A proline sits in a loop of the bacterial ribonuclease VapC, flanked by backbone groups open to hydrogen bonding. Nearby, this target presents a phenylalanine and a valine on strands and a pair of arginines on a helix.

Target sequence: MSGFAFDTNILIDLLRGFPQARTEIERAAGRGRVWISRTVWLEIMSKGEGEGLRRAQALLSGFGIDELDEEIADRAAALRRERPGLKSPDAIILATALTRGRVLVTRNVKDFPAAMPGIRVPYTL

Starting minibinder, 63 residues: DKELLIDVEDSYYYFRAFYMRFKAEEGPKMSKEELEKIKKEYLEVVKEAEKLIEALRKRIAKQ

Computed backbone of the complex, before any changes:
């Protein structure tokens, strides 16, 4: 089973209370485990303090985490060579989903157009 | 019908993710002609799946 991996912007939407994000994550969780890359974990955990950080930590504890390893780093580097404008966090997020066979759920259509294989754009705001 | 739509949408996205991974892993072993043939087949499957998804969404919207 490949599963769904969630980009930072979807998790931020969830933490802000957007029902579209809750619906998307609950749908995926009902079908199997939900995933984030360690990079997404870092981006979420780096932005909070106190209660906000505690809420983020509690939310993320329900996700499986795909760790950055050598294979993923190699793929991220290759992606950046092919697309020099792709920033390293996004390259790692995509490479993680690619290597683990996950569908990447994101609103970043600029870097990840909806037609791109492996991408799901679940809603617009 | 809502459960069917969810199953079809998941299959559609899993198929697209599989293609992405397949191309990355097996693509370097294939000729450009083989890759183009596989891409065309992939796009045909994707188009058919998208038609089905749209039809299901319209049917659900009428309910």
């Amino acid at each position: 089973m490949s599963g769904f991996a969630f980009d930072t912007n979807i998790l931020i939407d969830l933490l802000r209370g957007f029902p579209q994000a809750r619906t998307e994550i609950e749908r995926a969780a009902g079908r199997g485990r939900v995933w984030i890359s360690r990079t997404v974990w870092l981006e979420i955990m780096s932005k909070g303090e106190g209660e906000g950080l505690r809420r983020a930590q509690a939310l993320l504890s329900g996700f499986g985490i795909d760790e950055l390893d050598e294979e993923i780093a190699d793929r991220a580097a290759a992606l950046r060579r092919e697309r020099p404008g792709l920033k390293s966090p996004d390259a790692i997020i995509l490479a993680t989903a690619l290597t683990r066979g996950r569908v990447l759920v994101t609103r970043n259509v600029k870097d990840f157009p909806a037609a791109m294989p492996g991408i799901r754009v679940p809603y617009t705001l | 019908d809502k459960e069917l739509l969810i199953d079809v949408e998941d299959s559609y996205y899993y198929f697209r993710a599989f293609y992405m991974r397949f191309k990355a892993e097996e693509g370097p072993k294939m000729s450009k002609e083989e890759l183009e043939k596989i891409k065309k087949e992939y796009l045909e499957v994707v188009k058919e799946a998208e038609k089905l998804i749209e039809a299901l969404r319209k049917r659900i919207a009428k309910q």

All structures and binding changes here come from computation, and none has been checked by measurement. Replacements are always in the binder, which meets the target mainly through its first helix.

Q: Binder Ala17 rests against target Val103. Should I expect A17D to boost binding?

A: No, expect a steep decline. No reliable pose emerges, probably because aspartate forces a charge into a snug hydrophobic contact.

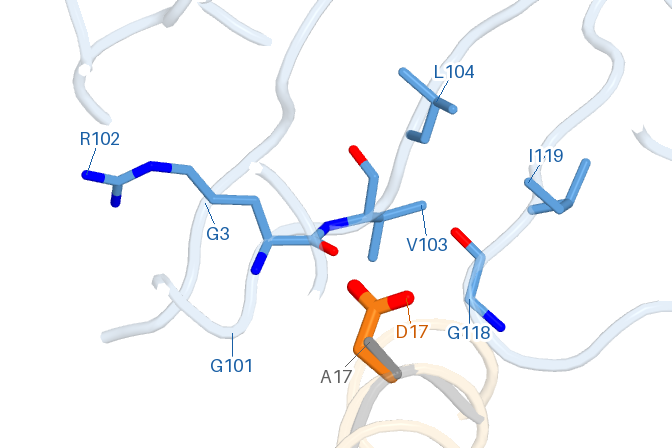
A17D overlaid on the earlier pose near target Val103 and Ile119, with the old side chain gray, the new one orange and target residues blue. Throughout, dashed lines are the polar contacts of just the one model drawn; some don't hold up in repeat predictions, and the text doesn't count them.

Q: Binder Arg16 hydrogen-bonds to the target's loop backbone at Ala114, Ala115, Met116 and Ile119, while Ala24 touches target Leu98. Does R16W/A24G strengthen predicted binding?

A: No, modelled binding gets much weaker, with no dependable pose. Tryptophan cannot reproduce arginine's hydrogen bonds and glycine can loosen a helix, so either may be responsible.

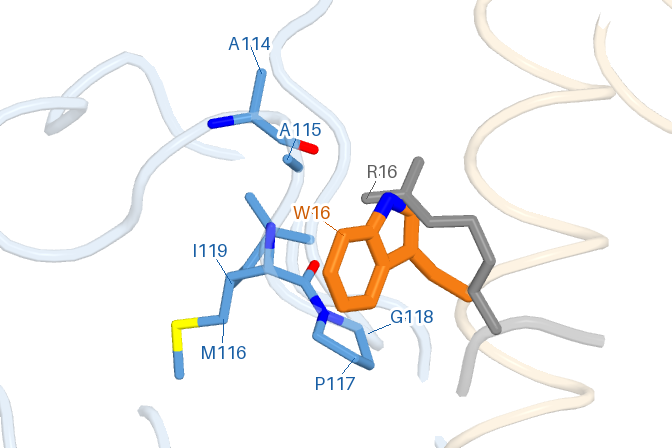
R16W overlaid on the earlier pose beside target Ala114 through Ile119.

Q: Binder Ile6 lies against target Arg31. Is the I6E variant predicted to be a weaker or stronger partner?

A: Apparently neither. Glu6 forms a salt bridge with Arg31, but binder Glu9 loses its bridge to target Arg27, perhaps cancelling the gain.

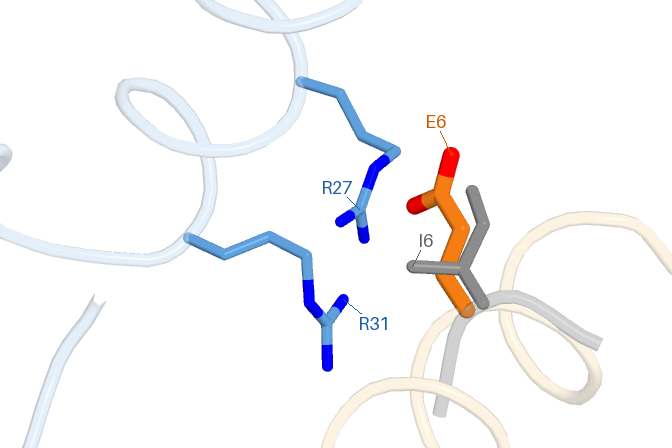
I6E with target Arg27 and Arg31.

Q: Tyr42, on the binder's second helix, touches target Pro117. Should I expect Y42F to boost binding?

A: No, expect a decline. Phe42 still meets Pro117, but binder Arg16 loses its hydrogen bond to target Ala115. The hydroxyl may help organize this corner of the interface.

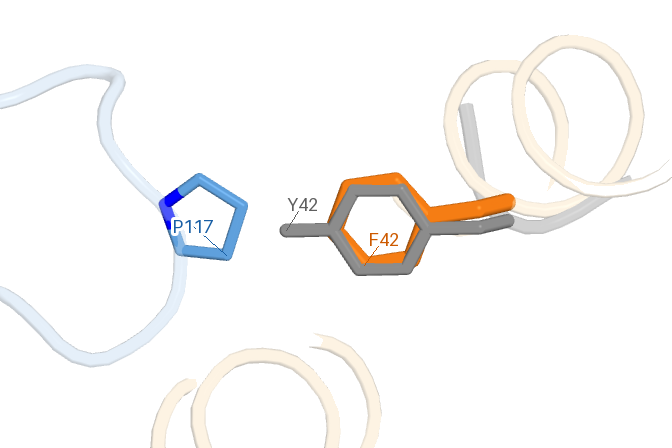
Y42F with target Pro117.

Q: Binder Arg21 only grazes target Leu98 through Gly101. Does R21S strengthen modelled binding?

A: No, predicted binding gets far weaker, even though Ser21 hydrogen-bonds to the Leu98 backbone. The contacts do not explain the loss.

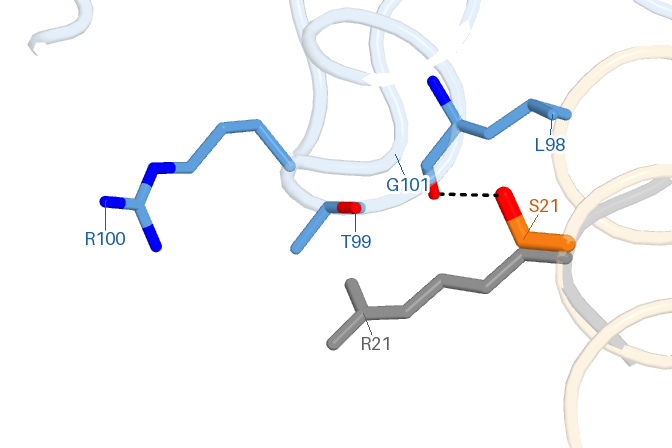
R21S with target Leu98 through Gly101.

Q: Binder Tyr14 covers target Ser2, Gly3, Phe4 and Val103. Is Y14L expected to make a weaker or stronger partner?

A: Weaker, by prediction. Leu14 keeps these contacts except Ser2, and binder Met20 shifts from target Gly118 to Leu94. Leucine may cover the patch less well than a flat ring.

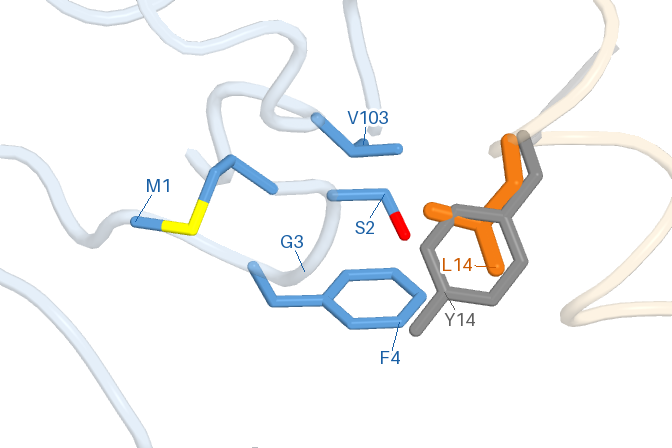
Y14L with target Ser2, Gly3, Phe4 and Val103.

Q: Binder Glu9 and Asp10 both form salt bridges with target Arg27, and Asp10 also pairs with Arg31 and touches Phe4. Should I expect E9Y/D10Q to boost binding?

A: No, expect a large drop. The binder finds no convincing placement, plausibly because two acids facing the arginines are gone, though their separate effects are unknown.

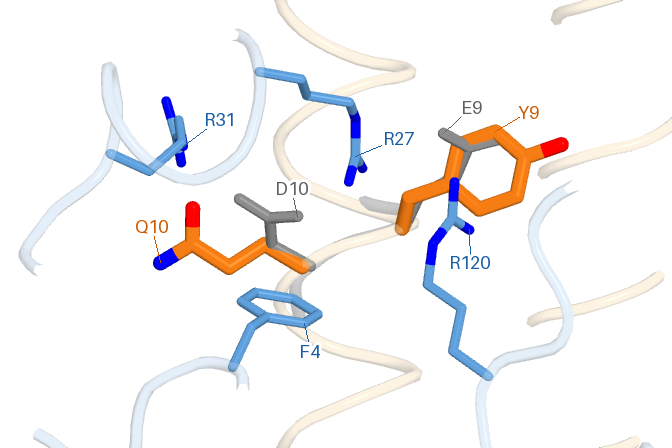
E9Y/D10Q overlaid on the earlier pose near target Phe4, Arg27 and Arg31.

Q: Binder Met20 contacts target Leu98, Pro117 and Gly118. Does M20A strengthen predicted binding?

A: Yes, computed binding strengthens, and this design replaces the start as the running best. Ala20 keeps only Pro117. Binder Arg21 gains a hydrogen bond to the target's Thr99 backbone, Ala24 moves from target Leu98 to Arg75, and Tyr13 leaves target Ile119. The smaller side chain may let the helix settle more comfortably.

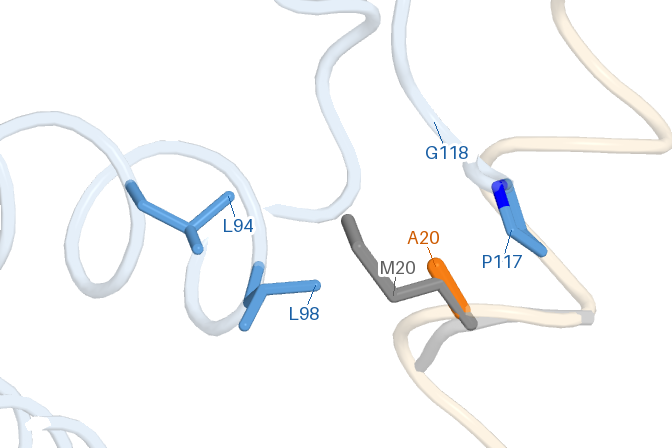
M20A with target Leu98, Pro117 and Gly118.

Q: Binder Tyr19 leans on target Pro117, and Arg21 now bonds to target Thr99. Is Y19W/R21Y predicted to make a weaker or stronger partner?

A: Much weaker, the prediction suggests, with no trustworthy pose. Crowding at the proline or loss of the arginine's hydrogen bond could account for it.

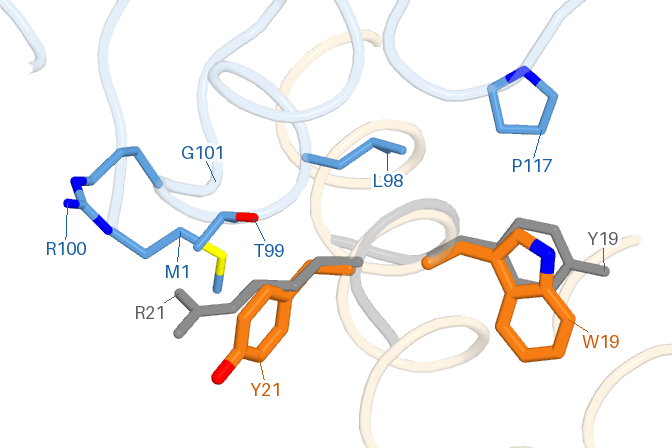
Y19W/R21Y with target Thr99 and Pro117.

Q: In the running best, binder Tyr14 touches target Gly3, Phe4 and Val103. Should I expect Y14F to boost binding?

A: No, expect essentially no change, so tyrosine stays. Phe14 keeps the same contacts. Together with Y14L, this suggests that the ring matters more than its hydroxyl.

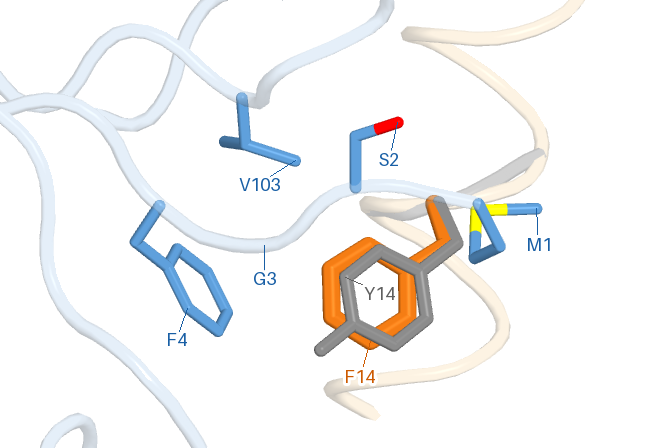
Y14F with target Gly3, Phe4 and Val103.

Q: Binder Tyr13 lies against target Val103 and Arg120, hydrogen-bonding to the latter, while Tyr42 meets target Pro117. Does Y13D/Y42F strengthen modelled binding?

A: No, predicted binding falls sharply and the pose is uncertain. Y42F was unfavorable alone in the starting design, and removing the ring at position 13 probably adds to the damage.

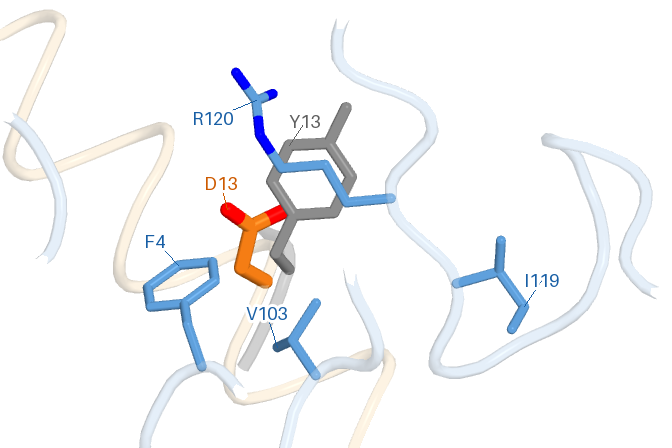
Y13D overlaid on the earlier pose near target Val103 and Arg120.

Q: Binder Asp10 bridges target Arg27 and Arg31 beside Phe4, and Tyr42 rests on target Pro117. Is D10W/Y42W expected to make a weaker or stronger partner?

A: Far weaker, as computed, with no credible placement. Tryptophan cannot form the salt bridges, and added bulk at either position may also interfere.

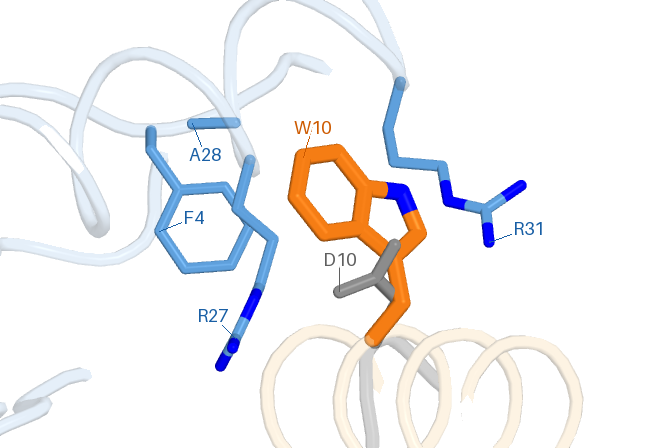
D10W with target Phe4, Arg27 and Arg31.

Q: Binder Ile6 touches target Arg31, while Ala55 on the second helix has no lasting target contact. Should I expect I6L/A55E to boost binding?

A: Yes, a boost is predicted, and both replacements join M20A in the running best. Leu6 lies against target Arg27, binder Asp10 adds packing against Arg31, and Glu55 has no steady partner. Better packing around the arginines or a more favorable overall charge could help, but neither replacement is tested alone.

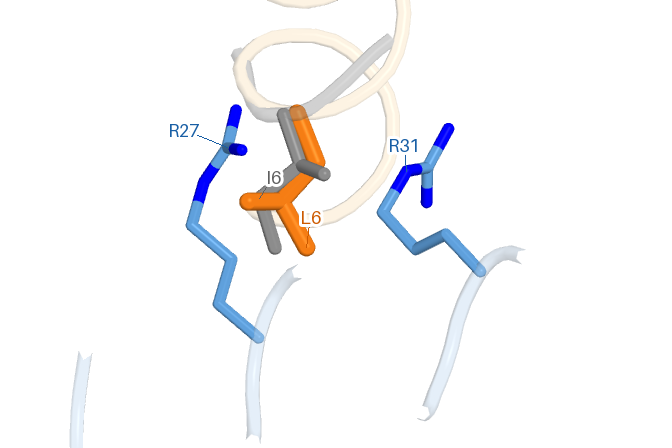
I6L with target Arg27 and Arg31.

Q: Binder Arg21 bonds to the target's Thr99 backbone, and Ala24 just brushes target Arg75. Does R21K/A24F strengthen predicted binding?

A: No, modelled binding stays about the same, and the pair is not kept. Phe24 reaches target Arg75, Leu79 and Leu98, and binder Glu25 pairs with Arg75. Lys21 retains the backbone bond but puts its positive charge near Arg75, possibly offsetting those gains.

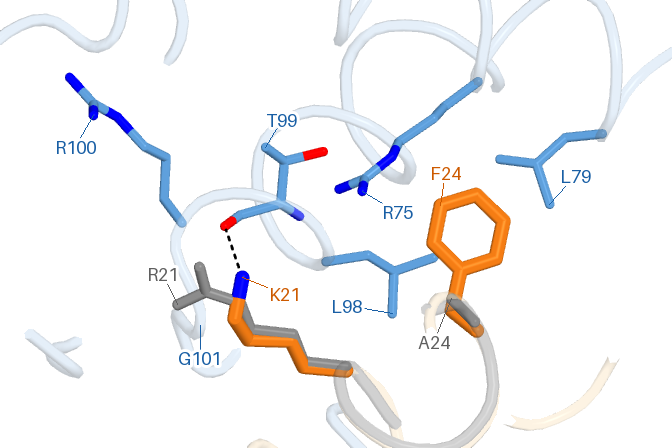
R21K/A24F with target Arg75, Leu79, Leu98 and Thr99.

Q: Binder Arg16 hydrogen-bonds to the target backbone at Ala114, Ala115, Met116 and Ile119, and its own backbone bonds to Gly118. Is the R16M variant predicted to be a weaker or stronger partner?

A: Much weaker in the model, with no reliable pose. Methionine has length but neither charge nor side-chain hydrogen-bond donors, which suggests that the loop needs arginine's polar tip.

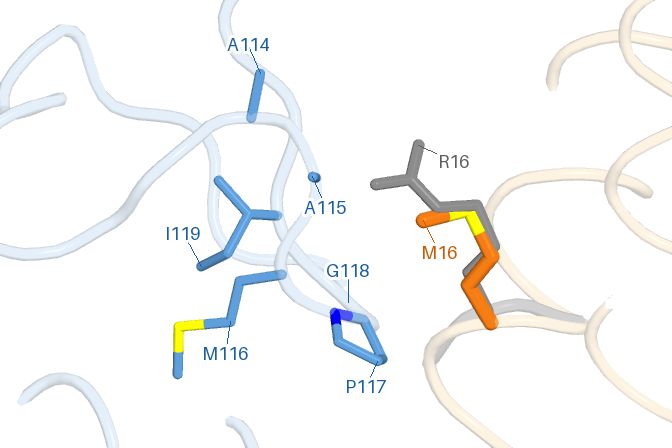
R16M with target Ala114 through Ile119.

Q: Binder Leu6 contacts target Arg27, and Tyr42 contacts target Pro117. Should I expect L6D/Y42D to boost binding?

A: No, expect a severe decline and an unsettled pose. Since an acid was tolerated at position 6 earlier, losing the ring against Pro117 seems the likelier cause, though Asp6 may contribute.

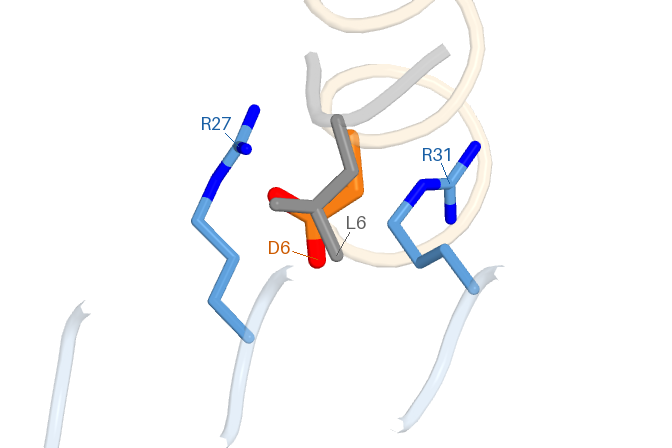
L6D overlaid on the earlier pose near target Arg27 and Arg31.

Q: Binder Asp7 forms a salt bridge with target Arg31, and Tyr19 sits against target Pro117. Does D7E/Y19S strengthen computed binding?

A: No, predicted binding gets far weaker, and no dependable complex results. Serine probably gives up packing on the proline, while the longer acid may fit the bridge less well.

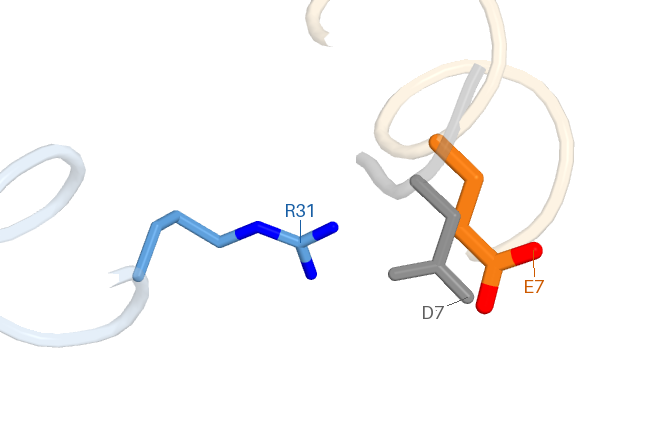
D7E with target Arg31.

Q: Binder Tyr13 touches target Phe4, Val103 and Arg120 and hydrogen-bonds to that arginine, while Glu25 lies near the like-charged target Glu71. Is Y13Q/E25Y expected to make a weaker or stronger partner?

A: Far weaker, by prediction, with no clear placement. Losing the Tyr13 ring may outweigh any relief of repulsion, although Tyr25 could be harmful itself.

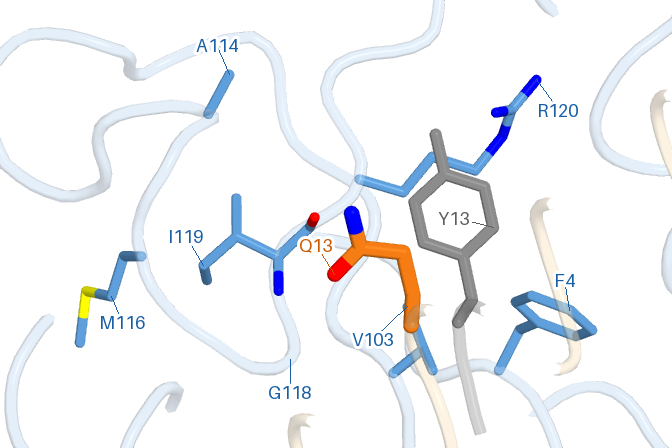
Y13Q with target Phe4, Val103 and Arg120.

The best design overall carries I6L/M20A/A55E. It has a confidently modelled interface and is predicted to bind far better than the start.

Its sequence: DKELLLDVEDSYYYFRAFYARFKAEEGPKMSKEELEKIKKEYLEVVKEAEKLIEELRKRIAKQ

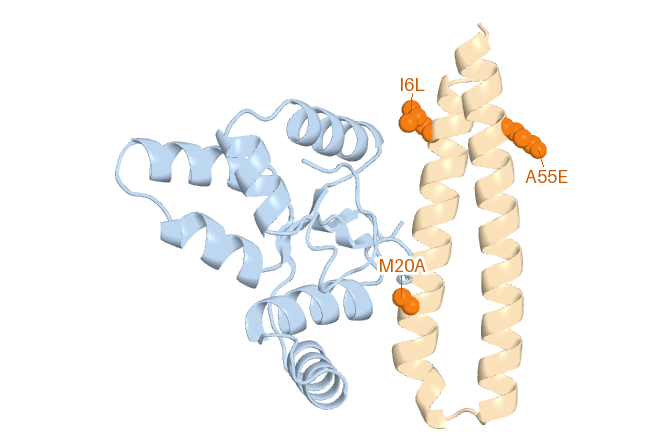
The final complex, with the target pale blue, the binder pale orange and the I6L/M20A/A55E side chains as orange spheres.

Against this target, the predictions favor a helix that matches three neighboring surfaces. At the target's proline loop, they favor binder Arg16 for backbone hydrogen bonds, with Tyr19, Tyr42 and a small Ala20 around Pro117. Over target Phe4 and Val103, they favor binder Tyr13, an aromatic ring at position 14 and a small, uncharged Ala17. Facing target Arg27 and Arg31, they favor acids at binder positions 7, 9 and 10, with leucine alongside at 6. The case for that leucine, those acids, Tyr13 and Tyr19 rests on contacts and paired replacements, so it is less certain.

The predictions also favor a long, basic side chain at binder position 21, within reach of the target's Thr99 backbone. They argue against placing an acid on Val103, stripping the rings or the Tyr42 hydroxyl, and trading charged contacts for hydrophobic bulk.